# Mutations in an antibody Fv directed at a plant BolA protein

The site on this BolA protein, from Pentapetalae, mixes three kinds of chemistry. A helix places aliphatic side chains beside lysine and arginine, a neighbouring strand offers backbone hydrogen bonds, and several histidines lie nearby. A binder has to cover the nonpolar surface while accommodating the charged and polar groups around it.

Target sequence: MASRAVASRAIRIKTKLSSELKPVLIDVEDVSHQHAGHAAVKHSGSGGETHFNVKIVSDKFDGQSLVKRHRMVYGLLDDELGSGLHALSIVAKTPKEA

Starting Fv: VH: EVQLVESGGGLIQPGGSLRLSCAASGLTVRFSFLSWVRQAPGKGLEWVSVIATDGSTSYADSVKGRFTISRDNSKNTLYLQMNSLRAEDTAVYYCARLQYGGVSWGQGTLVTVSS VL: DIQMTQSPSSLSASVGDRVTITCQASQDIRDDVNWYQQKPGKAPKLLIYDATNLETGVPSRFSGSGSGTDFTFTISSLQPEDIATYYCQQDRNLPWTFGQGTRLEIK

Predicted complex (target, then binder):
Amino acid sequence: MASRAVASRAIRIKTKLSSELKPVLIDVEDVSHQHAGHAAVKHSGSGGETHFNVKIVSDKFDGQSLVKRHRMVYGLLDDELGSGLHALSIVAKTPKEA
Amino acid sequence: EVQLVESGGGLIQPGGSLRLSCAASGLTVRFSFLSWVRQAPGKGLEWVSVIATDGSTSYADSVKGRFTISRDNSKNTLYLQMNSLRAEDTAVYYCARLQYGGVSWGQGTLVTVSS
Amino acid sequence: DIQMTQSPSSLSASVGDRVTITCQASQDIRDDVNWYQQKPGKAPKLLIYDATNLETGVPSRFSGSGSGTDFTFTISSLQPEDIATYYCQQDRNLPWTFGQGTRLEIK
């Protein structure tokens, strides 16, 4: 059996969103340590990659409503949401809006 | 389990002010896309205001300049400050999370604006 | 502002019937329509989002279709617990707007 390195959730999020949304700017920040007192953190230990800030600038958001942009980002991260991602703070803009 | 509990409704005279609160549990207000929606007695639903996860806000024209949505992340609570109230603001006010995979509504709090 | 016009305003049907409610937007909103159910004295409950997607935990007898300006909400086989008022709602442009509602009763 071969073992492989497991990329951090931040790296997996950035990779997935970059691949699908082709952003001109993407910033993914793990902020889980700022939320250590929340119930979700107690299950994952003291920094379990649960809370992220995401800033993403992409032409793919053109013509998309505010609610739809949030749904687009969350929809691309279903695997992460199923495996311990708890919350995202999302800034999703087009290049013209940035 | 997500719970949203509104409070602060009541009877007020025209021109008065009220602050509604929405205490949240099972979600983190800082990371939630939150709205106020109102429903006049016997009438349909009317969106009032939204605060996005980045803190940006928007308002219905009928309340713009009079109502302010805000949040206190340390108390995990959403607010609606309502000033210069008029009879047409009479409604049940709901707070709601309008987010992919997890839409939730509170039970509502009644605001009655009457002389 | 985008107006959402629902039809009919009220509807009476028997258990087991197929029920159809329509909603027309005053301009093209792509698939940015949601459908809500509201029972008396209760908060609205989301059933369908983005015109066709079933919200988690919602029975499969509920469905939605349409795009652009014309949208349809269907209950394939009416159950007693489906008695409610139903609203369409657009979330394409602020201000978000709801249809006037359709009151559904059992005859």
């Amino acid at each position: 059996m071969a073992s492989r390195a497991v990329a951090s959730r931040a790296i997996r999020i950035k990779t997935k969103l970059s691949s699908e949304l082709k952003p001109v700017l993407i910033d993914v920040e793990d902020v889980s340590h700022q939320h250590a007192g929340h119930a979700a953190v107690k299950h994952s230990g003291s920094g379990g990659e649960t809370h992220f800030n995401v800033k993403i600038v992409s032409d793919k958001f053109d013509g998309q409503s505010l609610v739809k942009r949030h749904r687009m980002v969350y929809g691309l991260l279903d695997d992460e949401l199923g495996s311990g991602l708890h919350a995202l703070s999302i800034v999703a803009k087009t290049p013209k809006e940035a | 389990e997500v719970q949203l509990v509104e409070s602060g409704g009541g009877l007020i005279q025209p021109g008065g002010s009220l602050r509604l609160s929405c205490a949240a549990s099972g979600l983190t207000v800082r990371f939630s896309f939150l709205s106020w929606v109102r429903q006049a007695p016997g009438k349909g639903l009317e969106w009032v205001s939204v605060i996005a996860t980045d803190g940006s806000t928007s308002y219905a024209d009928s309340v713009k300049g009079r109502f302010t949505i805000s949040r206190d992340n340390s108390k995990n609570t959403l607010y609606l400050q309502m000033n210069s109230l008029r009879a047409e603001d009479t409604a049940v006010y709901y707070c709601a999370r309008l987010q992919y995979g997890g839409v939730s509504w509170g039970q509502g709090t009644l605001v009655t604006v009457s002389s | 502002d985008i107006q959402m016009t629902q039809s009919p305003s009220s509807l009476s049907a028997s258990v087991g019937d197929r029920v159809t409610i329509t909603c027309q937007a005053s301009q093209d909103i792509r698939d940015d329509v949601n459908w809500y159910q509201q029972k008396p004295g209760k908060a609205p409950k989301l059933l369908i989002y983005d015109a066709t997607n079933l919200e988690t935990g919602v029975p499969s007898r509920f469905s939605g279709s349409g795009s652009g300006t014309d949208f349809t909400f269907t209950i394939s086989s009416l159950q007693p617990e489906d008695i409610a008022t139903y609203y369409c709602q657009q979330d394409r442009n602020l201000p978000w707007t709801f249809g006037q509602g359709t009151r559904l009763e059992i005859k």

HC and LC mark heavy-chain and light-chain residues, numbered sequentially along each chain rather than by an antibody convention. All structures and outcomes are computed from models of the interface, not measured. Each variant is built on and compared with the parent sequence, the best design up to that point.

1. HC D54N, in CDR-H2, has a negative predicted effect. The aspartate rests against target V91, whereas the asparagine variant cannot be placed reliably. The side chains are similar in size, so charge or hydrogen bonding may matter, although the V91 contact does not explain how.

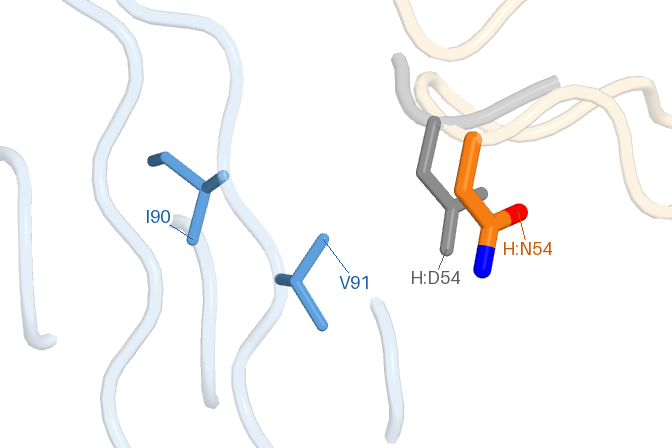
HC D54N is overlaid on the parent pose near target I90 and V91, with the old side chain gray, the new one orange and target residues blue. Here and below, any dashes link polar atoms that lie close in one sampled model; the text counts only contacts that most of the models share.

2. With HC Y100D and LC D31G, the Fv is less likely to bind, by the model. In the parent, the CDR-H3 tyrosine lies against target R71 and Y74, and the CDR-L1 aspartate forms a salt bridge with target K68. The variant has no dependable pose, and losing either the ring or the ion pair could be responsible.

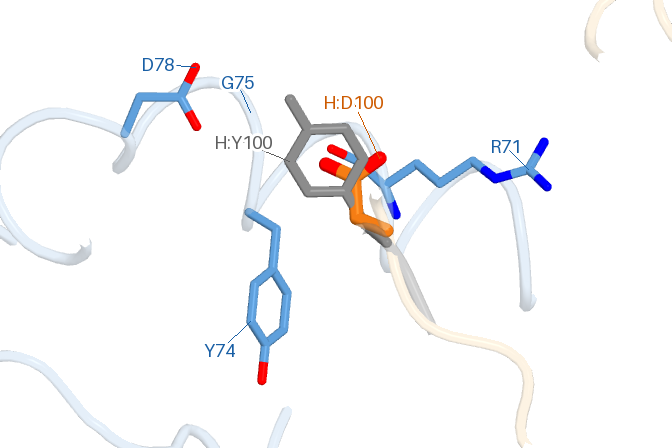
HC Y100D is shown with target R71, Y74, G75 and D78.

3. The predicted effect of HC R30N with HC T53Y is negative. The CDR-H1 arginine hydrogen-bonds to target N53 and S89, while the CDR-H2 threonine touches target S89 and bonds to the I90 backbone. The new contacts are uncertain, but asparagine may lack the reach, or tyrosine may crowd the strand.

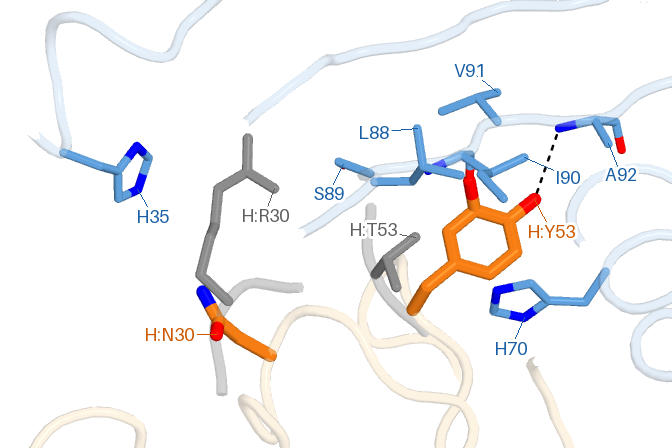
HC T53Y and R30N appear near target H35, H70, S89 and I90.

4. HC F33S and HC T53V together make binding less likely in the model, which finds no convincing pose. Serine removes the CDR-H1 ring that covers target L66 and V67. Valine keeps the shape of threonine but lacks its hydroxyl, the probable partner of the target I90 backbone.

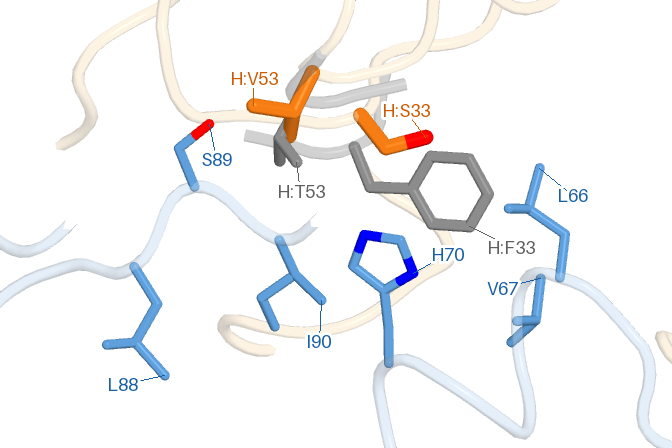
HC T53V and F33S are overlaid on the parent pose beside target L66, V67, S89 and I90.

5. For HC T53L with LC Y49D, the predicted effect is negative. Leucine also lacks a hydroxyl for the target strand, and aspartate replaces a framework tyrosine lying against target R71. An acid might be expected to pair with that arginine, but no reliable pose emerges to support this.

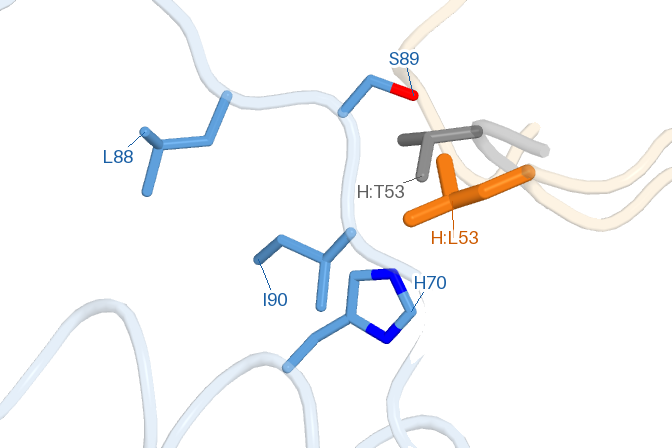
HC T53L is overlaid on the parent pose near target H70, L88, S89 and I90.

6. LC N34Q, in CDR-L1, leaves the Fv less likely to bind, by the model. The asparagine only grazes target R71, and the variant's placement is unresolved. Since the amide is retained, the extra methylene may be more than this position accommodates.

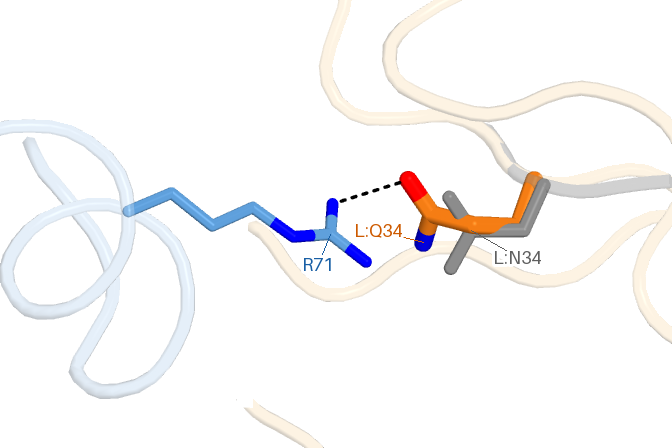
LC N34Q is shown beside target R71.

7. Combining HC D54T with LC D32N gives a negative predicted effect. The HC aspartate contacts target V91, and the LC aspartate, in CDR-L1, lightly touches target S65 and K68. Removing these acids may weaken attraction to a basic site, though the variant yields no trustworthy pose.

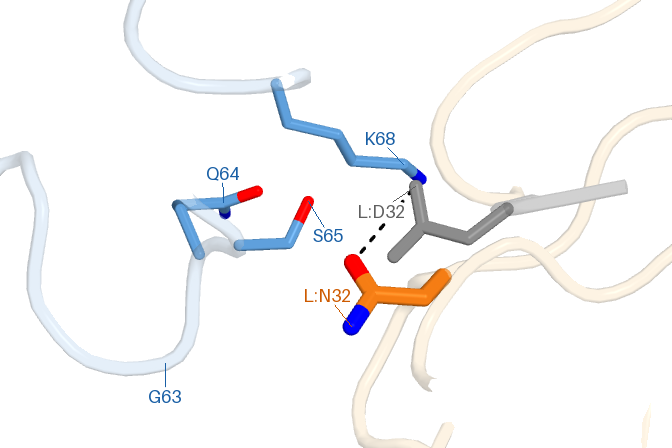
LC D32N appears with target G63, Q64, S65 and K68.

8. The variant carrying HC F31Y and HC Y100Q is less likely to bind, by the model. The CDR-H1 phenylalanine nestles among target V31, H35, H51, A87, L88 and S89, where an added hydroxyl could be hard to bury. Glutamine removes the ring beside target R71 and Y74. Neither new side chain can be located with confidence.

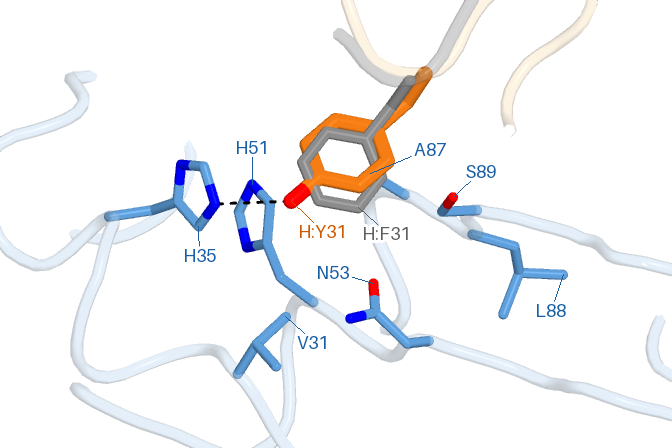
HC F31Y is shown among target V31, H35, H51, A87, L88 and S89.

9. HC F33L with LC R92M has an essentially neutral predicted effect, and neither mutation is kept. Leucine still covers target L66 and V67 and also reaches H70. In CDR-L3, methionine loses the arginine's hydrogen bond to the target G63 backbone and merely brushes G63 and S65. HC Y100 gains a hydrogen bond to target D78 and contact with L81, so gains and losses may cancel.

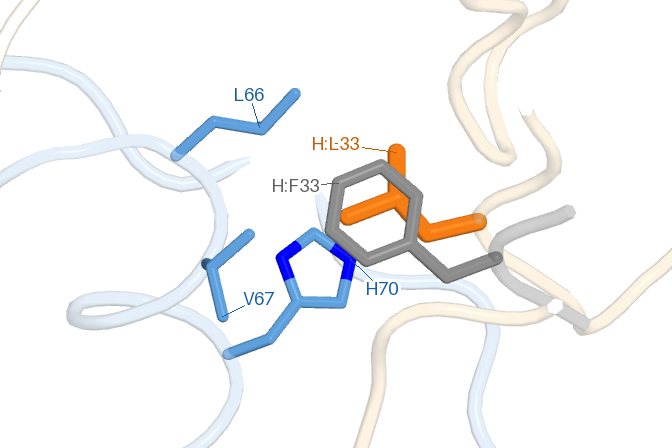
HC F33L appears beside target L66, V67 and H70.

10. LC N34G leaves the modelled likelihood of binding about the same, and the parent sequence stands. The marginal contact with target R71 disappears, and glycine makes no steady contact of its own. Taken with the glutamine result, this suggests that the side chain is easier to remove than to lengthen.

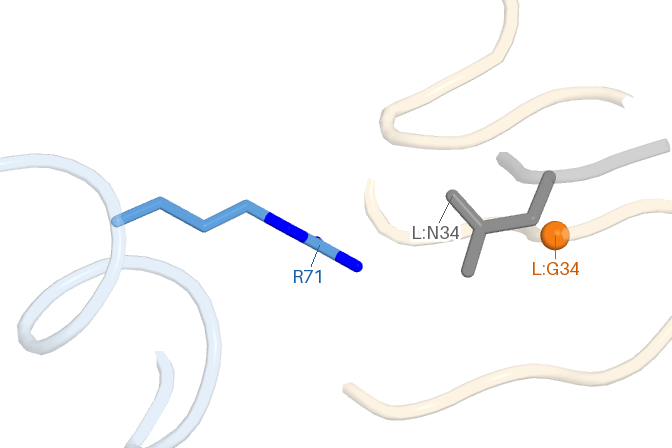
LC N34G is shown with target R71.

11. The predicted effect of LC D32H is negative. The aspartate sits at the fringe of target S65 and K68, and the histidine variant has no well-defined pose. This single mutation suggests that a small acid is useful near the lysine even when direct contact is slight.

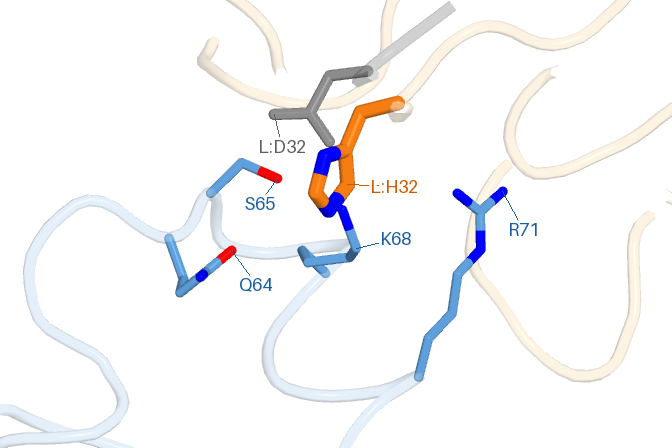
LC D32H is overlaid on the parent pose near target Q64, S65, K68 and R71.

12. HC A52L, in CDR-H2, makes the Fv more likely to bind, by the model, and enters the parent sequence. Alanine has no consistent target contact, whereas leucine just reaches target L66. Elsewhere, HC R30 loses its hydrogen bond to target N53. Added nonpolar coverage may help, though so light a contact is an incomplete explanation.

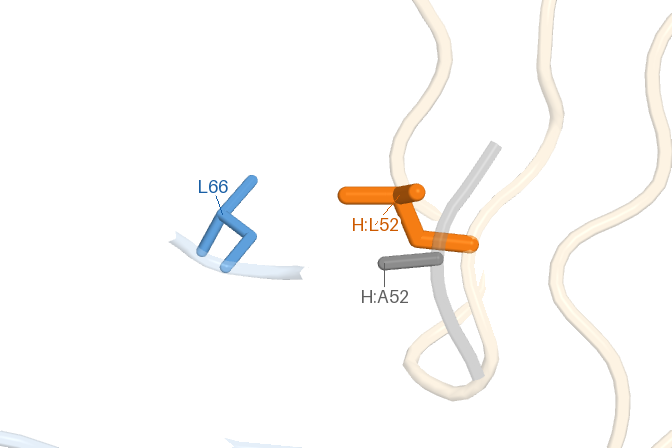
HC A52L appears next to target L66.

13. HC L98V with LC R30E has a positive predicted effect, and both are carried forward. In CDR-H3, valine settles against target V67, where leucine has no steady contact. In CDR-L1, glutamate gives up the arginine's packing and backbone hydrogen bond at target G63, only skimming G63 and Q64. HC R30 regains its bond to target N53, and HC D54 its contact with target V91. Closer packing or a more acidic loop near the basic helix could account for the gain.

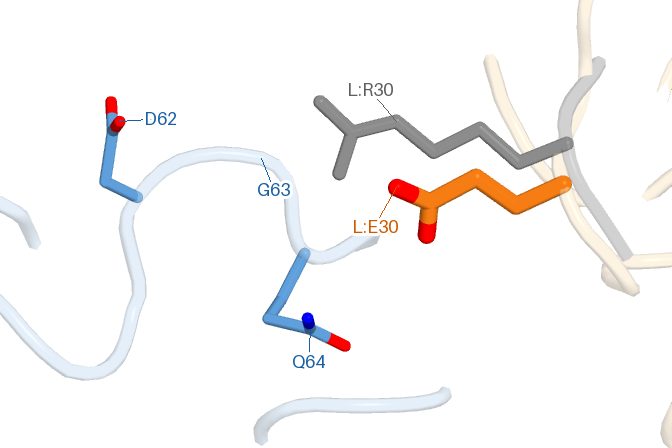
LC R30E is shown with target D62, G63 and Q64.

14. With HC F31L and LC R92L, binding is far less likely, by the model. The parent's phenylalanine fits against target V31, H51, A87, L88 and S89, and its arginine bonds to the target G63 backbone. The variant cannot be positioned reliably. Because variant 9 tolerates losing that arginine, suspicion falls on the missing ring, but the mutations are not tested separately.

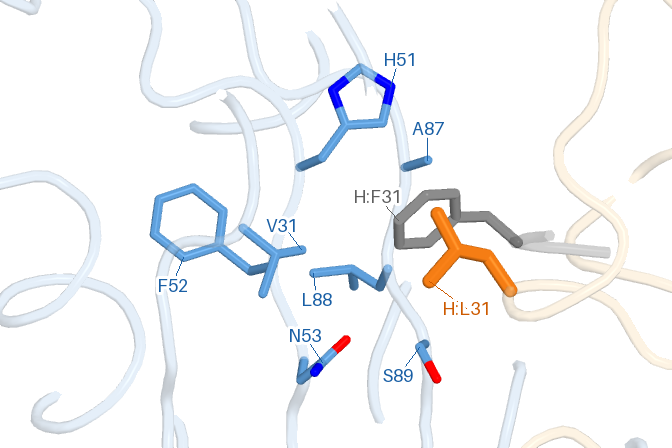
HC F31L appears among target V31, H51, A87, L88 and S89.

15. HC F33R with HC Y100P has a strongly negative predicted effect. Arginine keeps the phenylalanine's current contact with target H70 and adds a hydrogen bond to it. Proline still meets target R71 and Y74 but loses the tyrosine's bond to target D78. HC L52 gains packing against target L66, while HC Q99 loses contact with target H70. Much of the contact survives, so the cost may lie in a positive charge near the basic helix or in proline's constraint on CDR-H3.

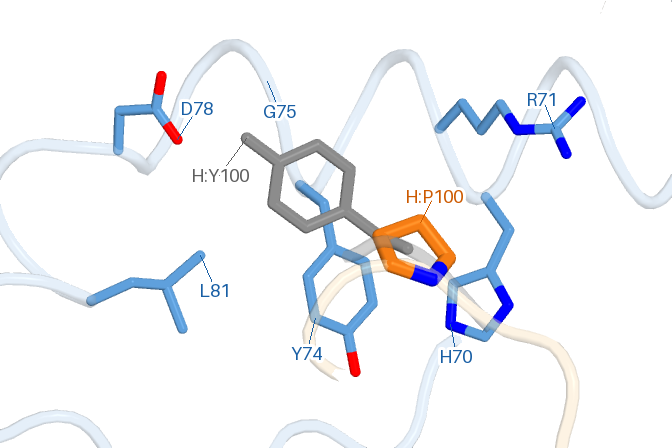
HC Y100P is shown with target H70, R71, Y74 and D78.

16. HC T28A and HC R30Y, both in CDR-H1, make binding more likely in the model and join the parent sequence. Alanine trades threonine's faint contact with target H51 for faint ones with H35 and H38. Tyrosine replaces the arginine's bonds to target N53 and S89 with packing against H35 and S89, a hydrogen bond to H35 and a backbone bond to S89. HC L27, F33 and L52 gain packing against target A87, V67 and L66, respectively, while HC T53 and Q99 lose theirs against target S89 and H70. The ring plausibly seats the loop better, though alanine may contribute.

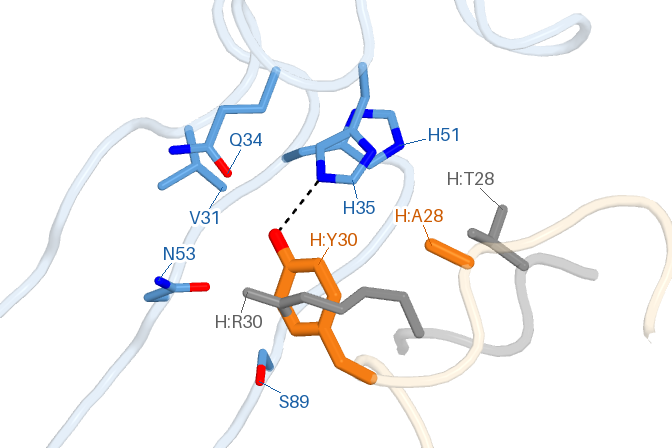
HC R30Y and T28A appear near target H35, H51, N53 and S89.

17. For LC D32N with LC R92L, the predicted effect is negative. The aspartate now forms a salt bridge with target K68, which asparagine reduces to a hydrogen bond. Leucine loses the bond to the target G63 backbone and only grazes G63 and S65. HC L27 also leaves target A87, and HC Y30 loses its backbone bond to target S89. A cost from the lost acid would agree with variants 7 and 11.

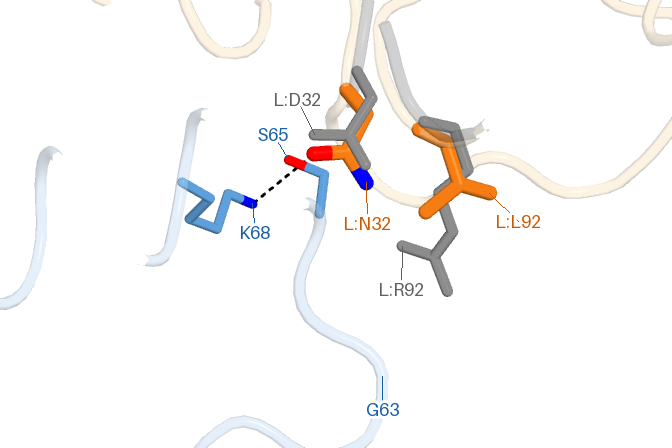
LC D32N and R92L are shown with target G63, S65 and K68.

18. HC Y100Q with LC D31I leaves the Fv much less likely to bind, by the model. Glutamine retains contact with target R71 but not Y74, and isoleucine replaces the salt bridge to target K68 with a glancing touch. HC T53 gains contacts with target H70 and S89, while HC L27 and Y30 lose theirs with target A87 and S89. Variant 2 alters the same positions, and both results suggest that the ring, the acid or both matter.

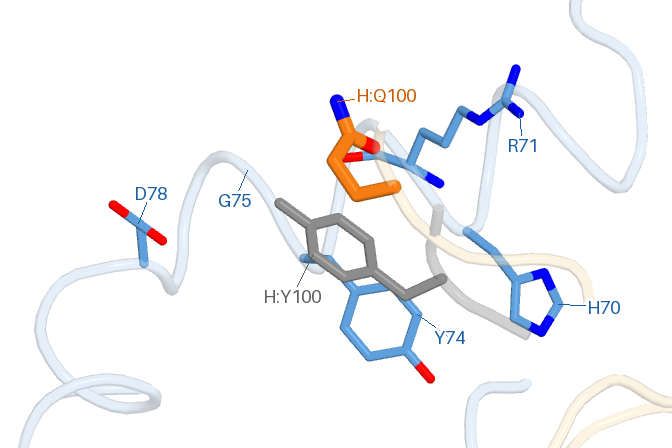
HC Y100Q appears beside target H70, R71, Y74 and D78.

The best design is variant 16, which carries HC T28A, R30Y, A52L and L98V together with LC R30E. By the model it is far more likely to bind than the starting Fv, and its interface is predicted with moderate confidence.

Final Fv: VH: EVQLVESGGGLIQPGGSLRLSCAASGLAVYFSFLSWVRQAPGKGLEWVSVILTDGSTSYADSVKGRFTISRDNSKNTLYLQMNSLRAEDTAVYYCARVQYGGVSWGQGTLVTVSS VL: DIQMTQSPSSLSASVGDRVTITCQASQDIEDDVNWYQQKPGKAPKLLIYDATNLETGVPSRFSGSGSGTDFTFTISSLQPEDIATYYCQQDRNLPWTFGQGTRLEIK

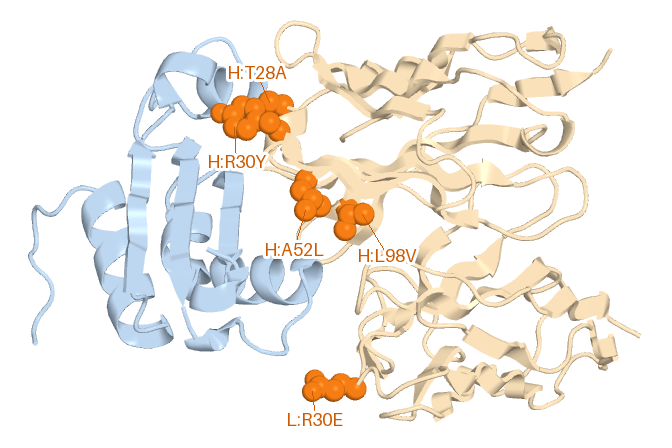
The final complex is shown with the target pale blue, the binder pale orange and side chains that differ from the start as orange spheres.

The predictions favor aromatic residues at HC 30 and 31, against target H35 and the strand around S89, and a small hydroxyl-bearing residue at HC 53 for the target I90 backbone. Target L66 and V67 suit nonpolar cover from HC F33, L52 and V98 and LC W96. Target K68 and R71 suit acids at LC 31, 32 and 50, with HC Y100 lying across target R71 and Y74. Many of these preferences are inferred from paired mutations or from contacts alone. Single mutations argue against asparagine at HC 54, histidine at LC 32 and glutamine at LC 34. Paired ones caution against replacing HC F31, T53 or Y100, putting a polar or charged residue at HC 33, or removing the acids that face target K68.